The target is a PqqD family protein from Erythrobacteraceae.

Target sequence: MELTDRVQQSSEVVAREVGGETVLLHLTEGTYFGLNPVGGRIWSFLDGQVRTLGEVCAMLVEEYEVDESEARADVLALASDLCANGLLDTVKG

Starting minibinder sequence: SNNRPYMIWEVLGPKELSAEEVEEMYSREEREEILRSMGLDPERLSDEERLIYLNMYIALKRYRARQ

Here is the predicted structure of the unmutated complex.
Amino acid sequence: MELTDRVQQSSEVVAREVGGETVLLHLTEGTYFGLNPVGGRIWSFLDGQVRTLGEVCAMLVEEYEVDESEARADVLALASDLCANGLLDTVKG
Amino acid sequence: SNNRPYMIWEVLGPKELSAEEVEEMYSREEREEILRSMGLDPERLSDEERLIYLNMYIALKRYRARQ
């Protein structure tokens, strides 16, 4: 995956915040996933939106004062895992 | 490090709890409190929706118990 990739939440996913963490349920697969508070913020940043992974990185750098290179690595890894599990969709154009 | 912006996950496979199993675990008052803690109004949810969200809560608790 690349920072220019556009992503959106899958319509198959139900998400809820529990104790500062986020739980995702893939409705068709019946699988549950957990995100820590930062992962949950990334997820909510996508609510009703298509965003590039670069935009996600910029949000993290601004809100959490983390290194850009560290944010890039973490965002790409998370996005790859979410796509592989059908939780995140890449969007053409 | 453990402060990376992702990931804790659990696969519940075929072990999703039935309404009866959840009711044996939690009283009605406890179930409603759980749902409110998740930002939900129990009175606005169907029985099916309550069961889904309660299973989400239980999935997280089981994951945390294994950490």

All structures and binding outcomes described here were predicted by computation, not measured.

## Round 1: P5->R

The mutation P5->R left computed binding about level with the starting design, which served as the first baseline. In a binder loop, P5 had rested against the target's V38, I42, L60 and D74, whereas arginine found no lasting partner. Losing those contacts cost little, which suggests that the proline was not an essential anchor. The mutation was not kept.

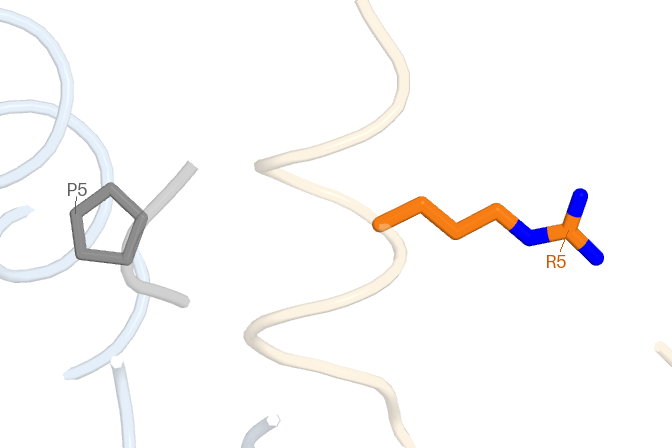
P5->R, with the old binder laid onto the new pose, the old side chain gray and the new one orange; target residues, blue in close-ups, are too distant to be drawn here. Here and below, any dashes link polar atoms that lie close in one sampled model; the text counts only contacts that most of the models share.

## Round 2: M38->Y

Computed binding went down sharply with M38->Y, and the baseline stood. From the binder's second helix, M38 had lain against R16 and V18 on a target strand. The tyrosine variant could not be placed reliably on the target. Methionine can bend to follow a surface, and a rigid, wider ring may not have fitted the same space.

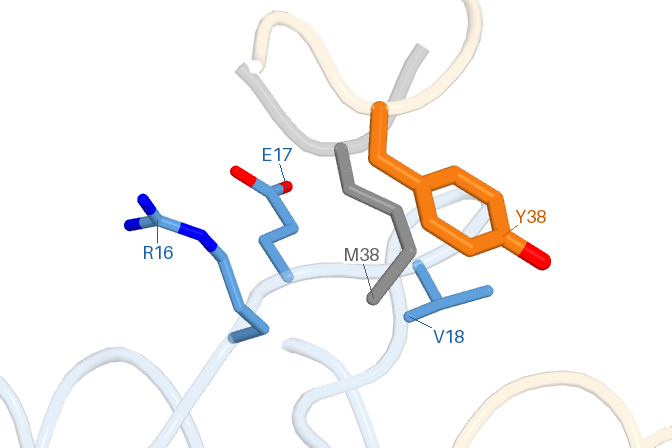
M38->Y beside the target's R16, E17 and V18.

## Round 3: M56->R

M56->R sent computed binding far down and was set aside. M56, in the binder's third helix, had been surrounded by the target's V14, A15, R16, V23, L24, L25 and Y32. No dependable binding arrangement emerged with arginine. A likely reason is that a positive charge is costly to bury among largely nonpolar groups, especially beside the target's own R16.

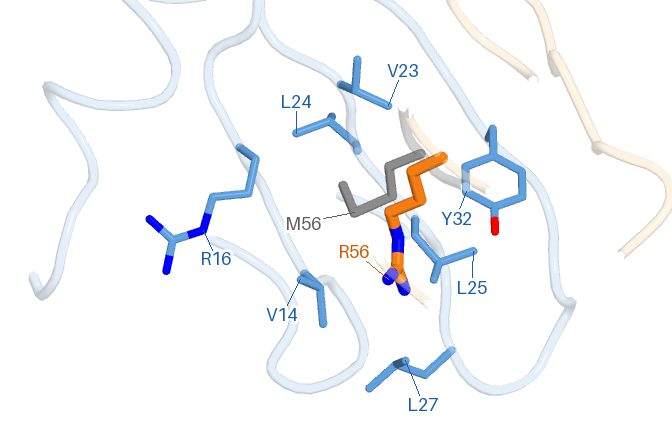
M56->R, laid onto the earlier design's pose, among target residues including V14, R16, V23, L25 and Y32.

## Round 4: I8->L

With I8->L, computed binding hardly moved, so isoleucine stayed. This binder loop residue had formed a backbone-to-backbone hydrogen bond with the target's G34, while leucine only grazed G34 and L35. The two side chains are alike in size and hydrophobicity, but the contacts do not explain why losing the bond mattered so little.

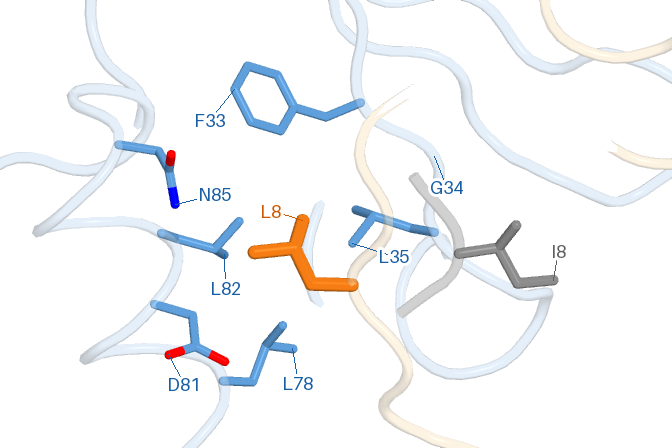
I8->L, with the old binder laid onto the new pose, near target residues including F33, G34 and L35.

## Round 5: Y53->R

After Y53->R, computed binding went down steeply, and the baseline was retained. Y53, on the binder's third helix, had leaned on the target's V14 and R16, and the arginine variant had no trustworthy pose. An aromatic ring can lie favorably against both a valine and an arginine. The mutation probably removed that surface while bringing like charges together.

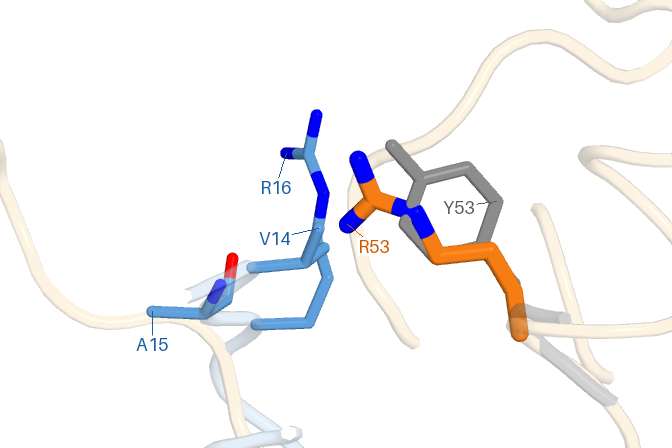
Y53->R, laid onto the earlier design's pose, with the target's V14, A15 and R16.

## Round 6: Y53->L

Y53->L also took computed binding a long way down and was dropped. Where tyrosine had met the target's V14 and R16, leucine gave no reliable complex to inspect. Since leucine is uncharged, repulsion cannot account for both results at this position. Together they suggest a need for tyrosine's reach or flat ring, beyond simple hydrophobicity.

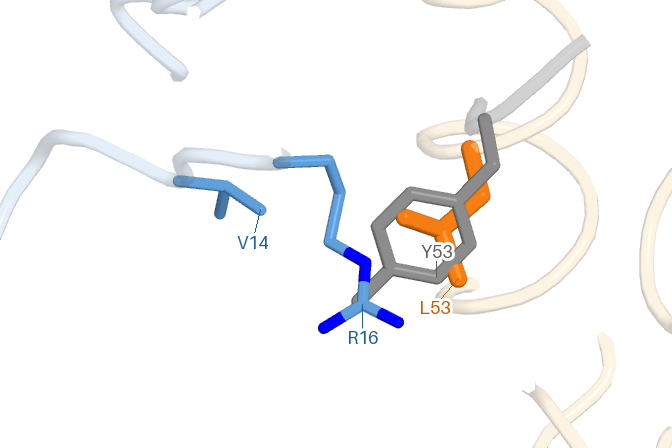
Y53->L next to V14 and R16 of the target.

## Round 7: L12->Y

Computed binding was essentially unchanged by L12->Y, which was not carried forward. L12, in the binder's first strand, had sat against the target's Y32, and tyrosine held no consistent contact. Elsewhere, the binder's W9 gained a main-chain hydrogen bond with the target's G34, so a loss and a gain may have offset each other.

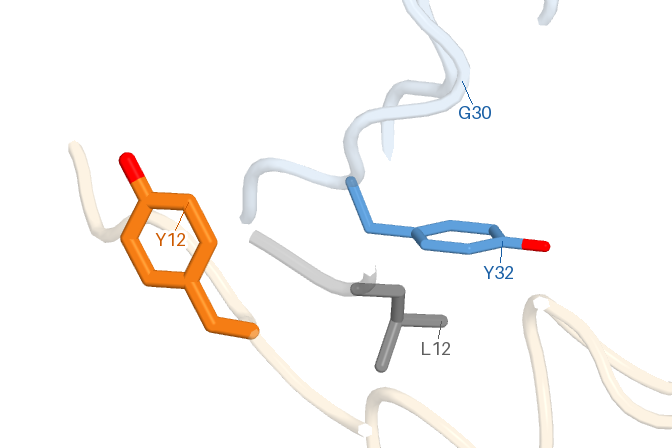
L12->Y with the target's G30 and Y32.

## Round 8: A59->P

The mutation A59->P drove computed binding well below the baseline, so alanine remained. A59 had tucked its methyl group against the target's Y32 from the binder's third helix, and the variant's placement was uncertain. Proline lacks the amide hydrogen needed for helical hydrogen bonding, so it plausibly distorted the helix that also carried Y53 and M56.

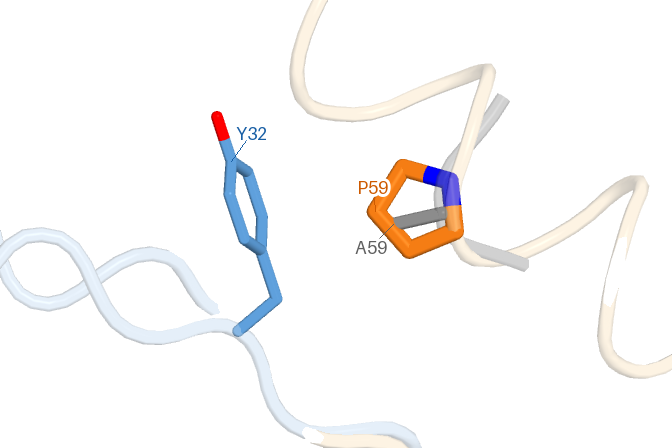
A59->P beside the target's Y32.

## Round 9: L40->F

Computed binding went down with L40->F, and the baseline held. L40, in the loop after the binder's second helix, had pressed against the target's R16. The phenylalanine variant did not settle into a credible pose. The binder's M38, Y53 and M56 also gathered around that arginine, perhaps leaving too little room for a ring.

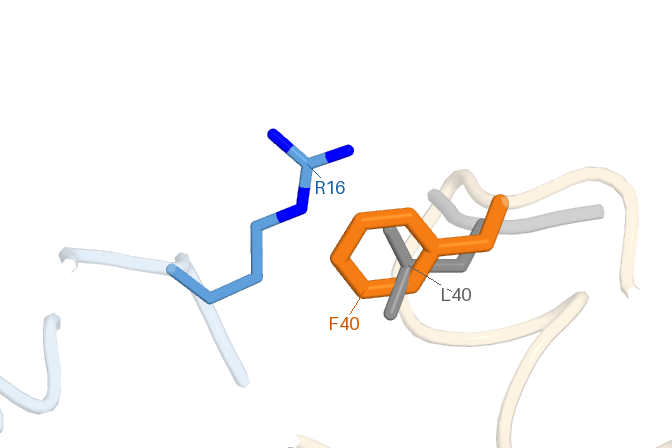
L40->F near the target's R16.

## Round 10: I52->G

I52->G brought computed binding down and was discarded. In the binder's third helix, I52 had only brushed the target's L25 and Y32, and with glycine the complex was poorly defined. Such light contacts hardly explain the loss. Glycine may have loosened the helix, since it adds backbone freedom and leaves no side chain for packing.

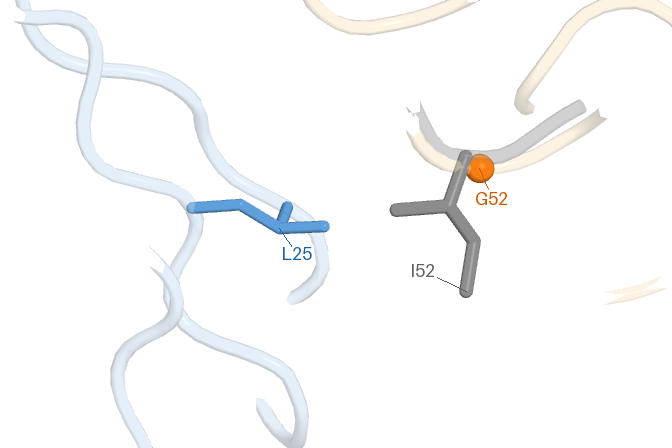
I52->G with L25 of the target.

## Round 11: I52->M

With I52->M, computed binding went up by a large margin, and this variant became the baseline. Where isoleucine had skimmed the target's L25 and Y32, methionine nestled against V14 and L25. Its longer, unbranched side chain probably reached a nonpolar patch that isoleucine reached poorly and glycine could not reach at all.

Contacts also changed in the binder's N-terminal loop: Y6 met the target's D74, I8 met L35, and W9 formed a backbone hydrogen bond with G34. Some of the benefit may therefore have come from better seating of the whole binder.

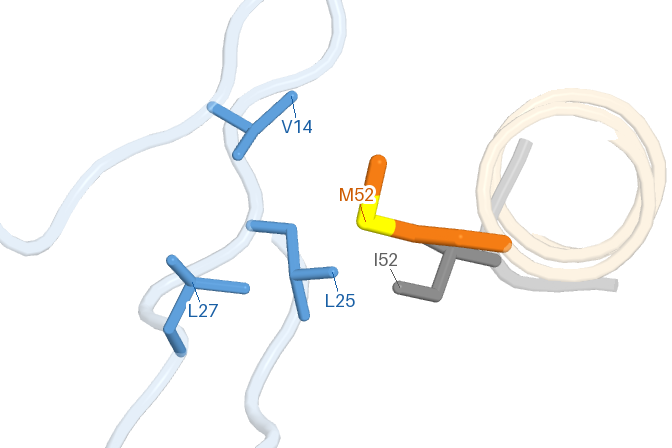
I52->M alongside the target's V14, L25 and L27.

## Round 12: Y6->G

Made on the baseline carrying M52, Y6->G left computed binding about the same and was not adopted. The binder's loop tyrosine had covered the target's V38, L60 and D74, while glycine made only glancing contact with N36.

The binder also shifted position. Its I8 traded contact with the target's L35 for a backbone hydrogen bond with N36, and its W9 left G34 to lie against L78 and hydrogen-bond with D81. The loop seemed able to compensate by settling another way.

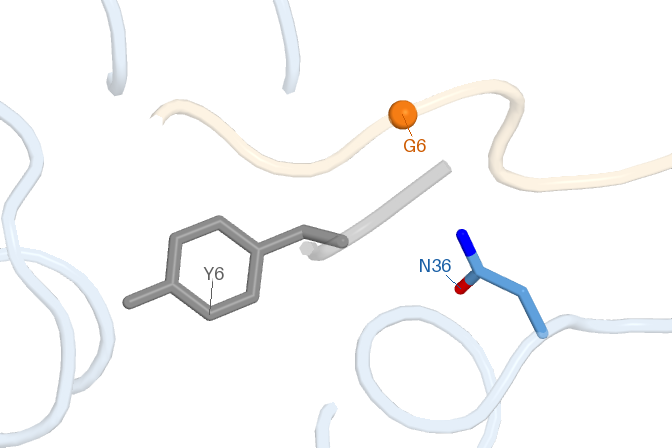
Y6->G near the target's N36, with the old binder laid onto the new pose.

## Round 13: M7->L

M7->L made no appreciable difference to computed binding, and methionine stayed. In the binder's loop, M7 had scarcely reached the target's N36, whereas L7 made a backbone hydrogen bond to it. The binder's V11 gained contact with the target's F33 but lost its backbone pairing with Y32, which instead packed and hydrogen-bonded with the binder's E16. These exchanges apparently balanced out.

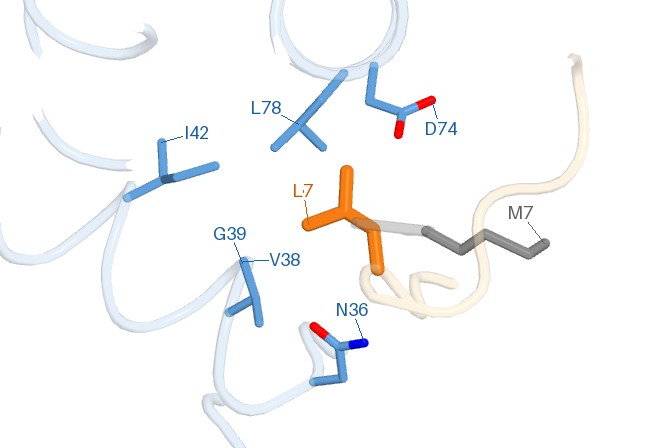
M7->L among the target's N36, V38, G39, I42, D74 and L78.

## Round 14: P5->R

When P5->R was applied to the M52 baseline, computed binding held steady, and the mutation was again left out. Here the binder's proline had touched the target's V38 and made a backbone hydrogen bond to N36, and arginine maintained neither. The loop contacts gained in round 11 disappeared too, while the binder's G39 gained a backbone hydrogen bond to the target's R16. This hints that M52's advantage lay mostly in its own packing.

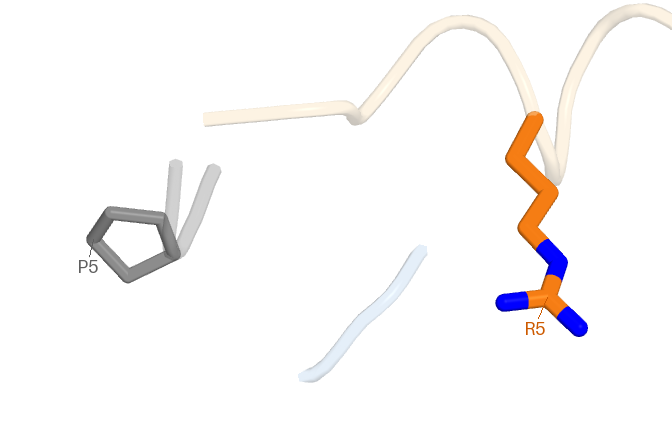
P5->R, with the old binder laid onto the new pose and no target residue near enough to draw.

## Round 15: L40->Y

Computed binding went down heavily after L40->Y, so leucine was retained. The binder's L40 had flanked the target's R16, and the tyrosine variant could not be positioned with any certainty. Both aromatic replacements in this loop thus fared poorly, consistent with crowding. Tyrosine's hydroxyl might have added to the problem, although the two were compared with different baselines.

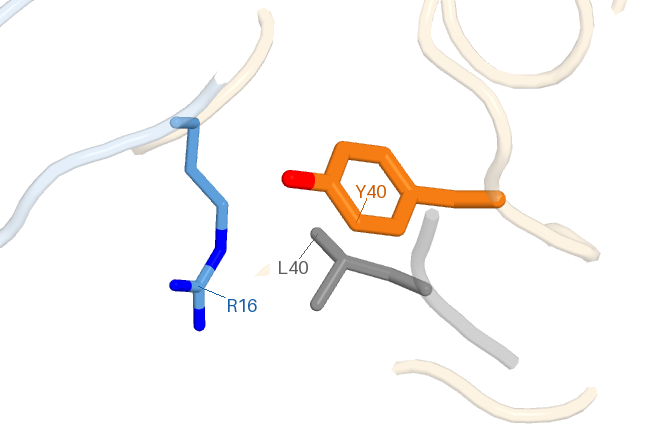
L40->Y beside R16 of the target.

## Round 16: W9->L

W9->L moved computed binding up and joined M52 in the baseline. The binder's loop tryptophan had lain against the target's F33 and G34, with a backbone hydrogen bond to G34. Leucine kept F33 and reached L35, D81, L82 and L87, suggesting that the smaller side chain fitted a mostly nonpolar recess between the target's strand and helix.

Nearby, the binder's M7 gained contact with the target's V38 and I42, and Y6 made a backbone hydrogen bond to N36. In exchange, the binder's Y6, I8 and E10 lost their packing against the target's D74, L35 and F33, respectively.

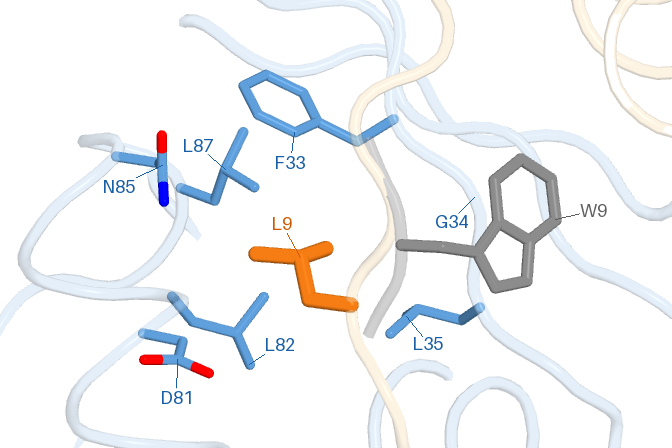
W9->L among target residues including F33, L35, D81, L82 and L87.

## Round 17: P14->E

Computed binding went up with P14->E, and the mutation was kept. In the loop following the binder's first strand, proline had made only faint contact with the target's G30, T31 and Y32. Glutamate lay against T31 and hydrogen-bonded to it, while the binder's L12 gained contact with the target's V23. The new bond may have helped, as may the release of proline's backbone constraint, and this one variant could not separate the two.

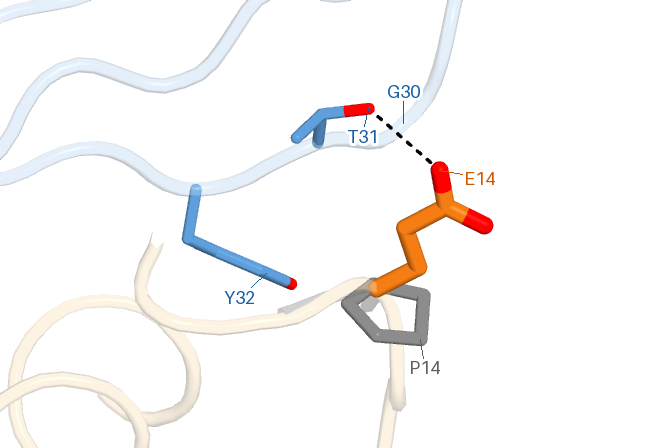
P14->E with the target's G30, T31 and Y32.

## The resulting design

The best design overall carried W9->L/P14->E/I52->M. Its computed binding was far above that of the start, and its interface was predicted with confidence.

Final sequence: SNNRPYMILEVLGEKELSAEEVEEMYSREEREEILRSMGLDPERLSDEERLMYLNMYIALKRYRARQ

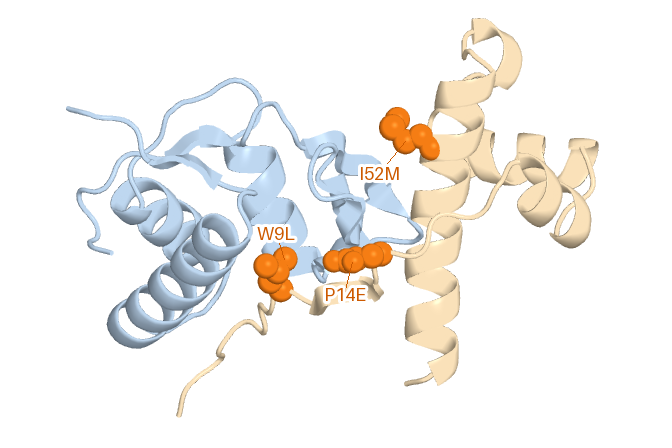
The whole final complex, with the target pale blue, the binder pale orange and the side chains that differ from the start as orange spheres.

## What this target wants from a binder

The predictions favored a largely nonpolar helical face against the target's strands. The binder's M56 sat centrally among the target's V14, R16, V23, L25 and Y32. Beside it, position 52 did best with a long, flexible hydrophobic side chain, position 53 with tyrosine, and position 59 with helix-friendly alanine. The binder's M38 and L40 enclosed the target's R16 and were preferred over aromatic rings.

Along the target's T31 to G34, the modelled binder paired its backbone through residues 10, 12 and 13. At one end, the predictions favored a compact leucine at binder position 9, facing the target's F33, L35, L82 and L87. At the other, they favored glutamate at position 14, hydrogen-bonded to T31. Salt bridges from the binder's R4 and R64 to the target's D74 and E21, respectively, were present but never tested. Binder positions 5 to 8 and 12 tolerated the mutations tried, without gain.

For predicted binding, the binder changes to avoid were arginine at 53 or 56, leucine at 53, aromatic bulk at 38 or 40, and helix-weakening residues such as glycine at 52 or proline at 59.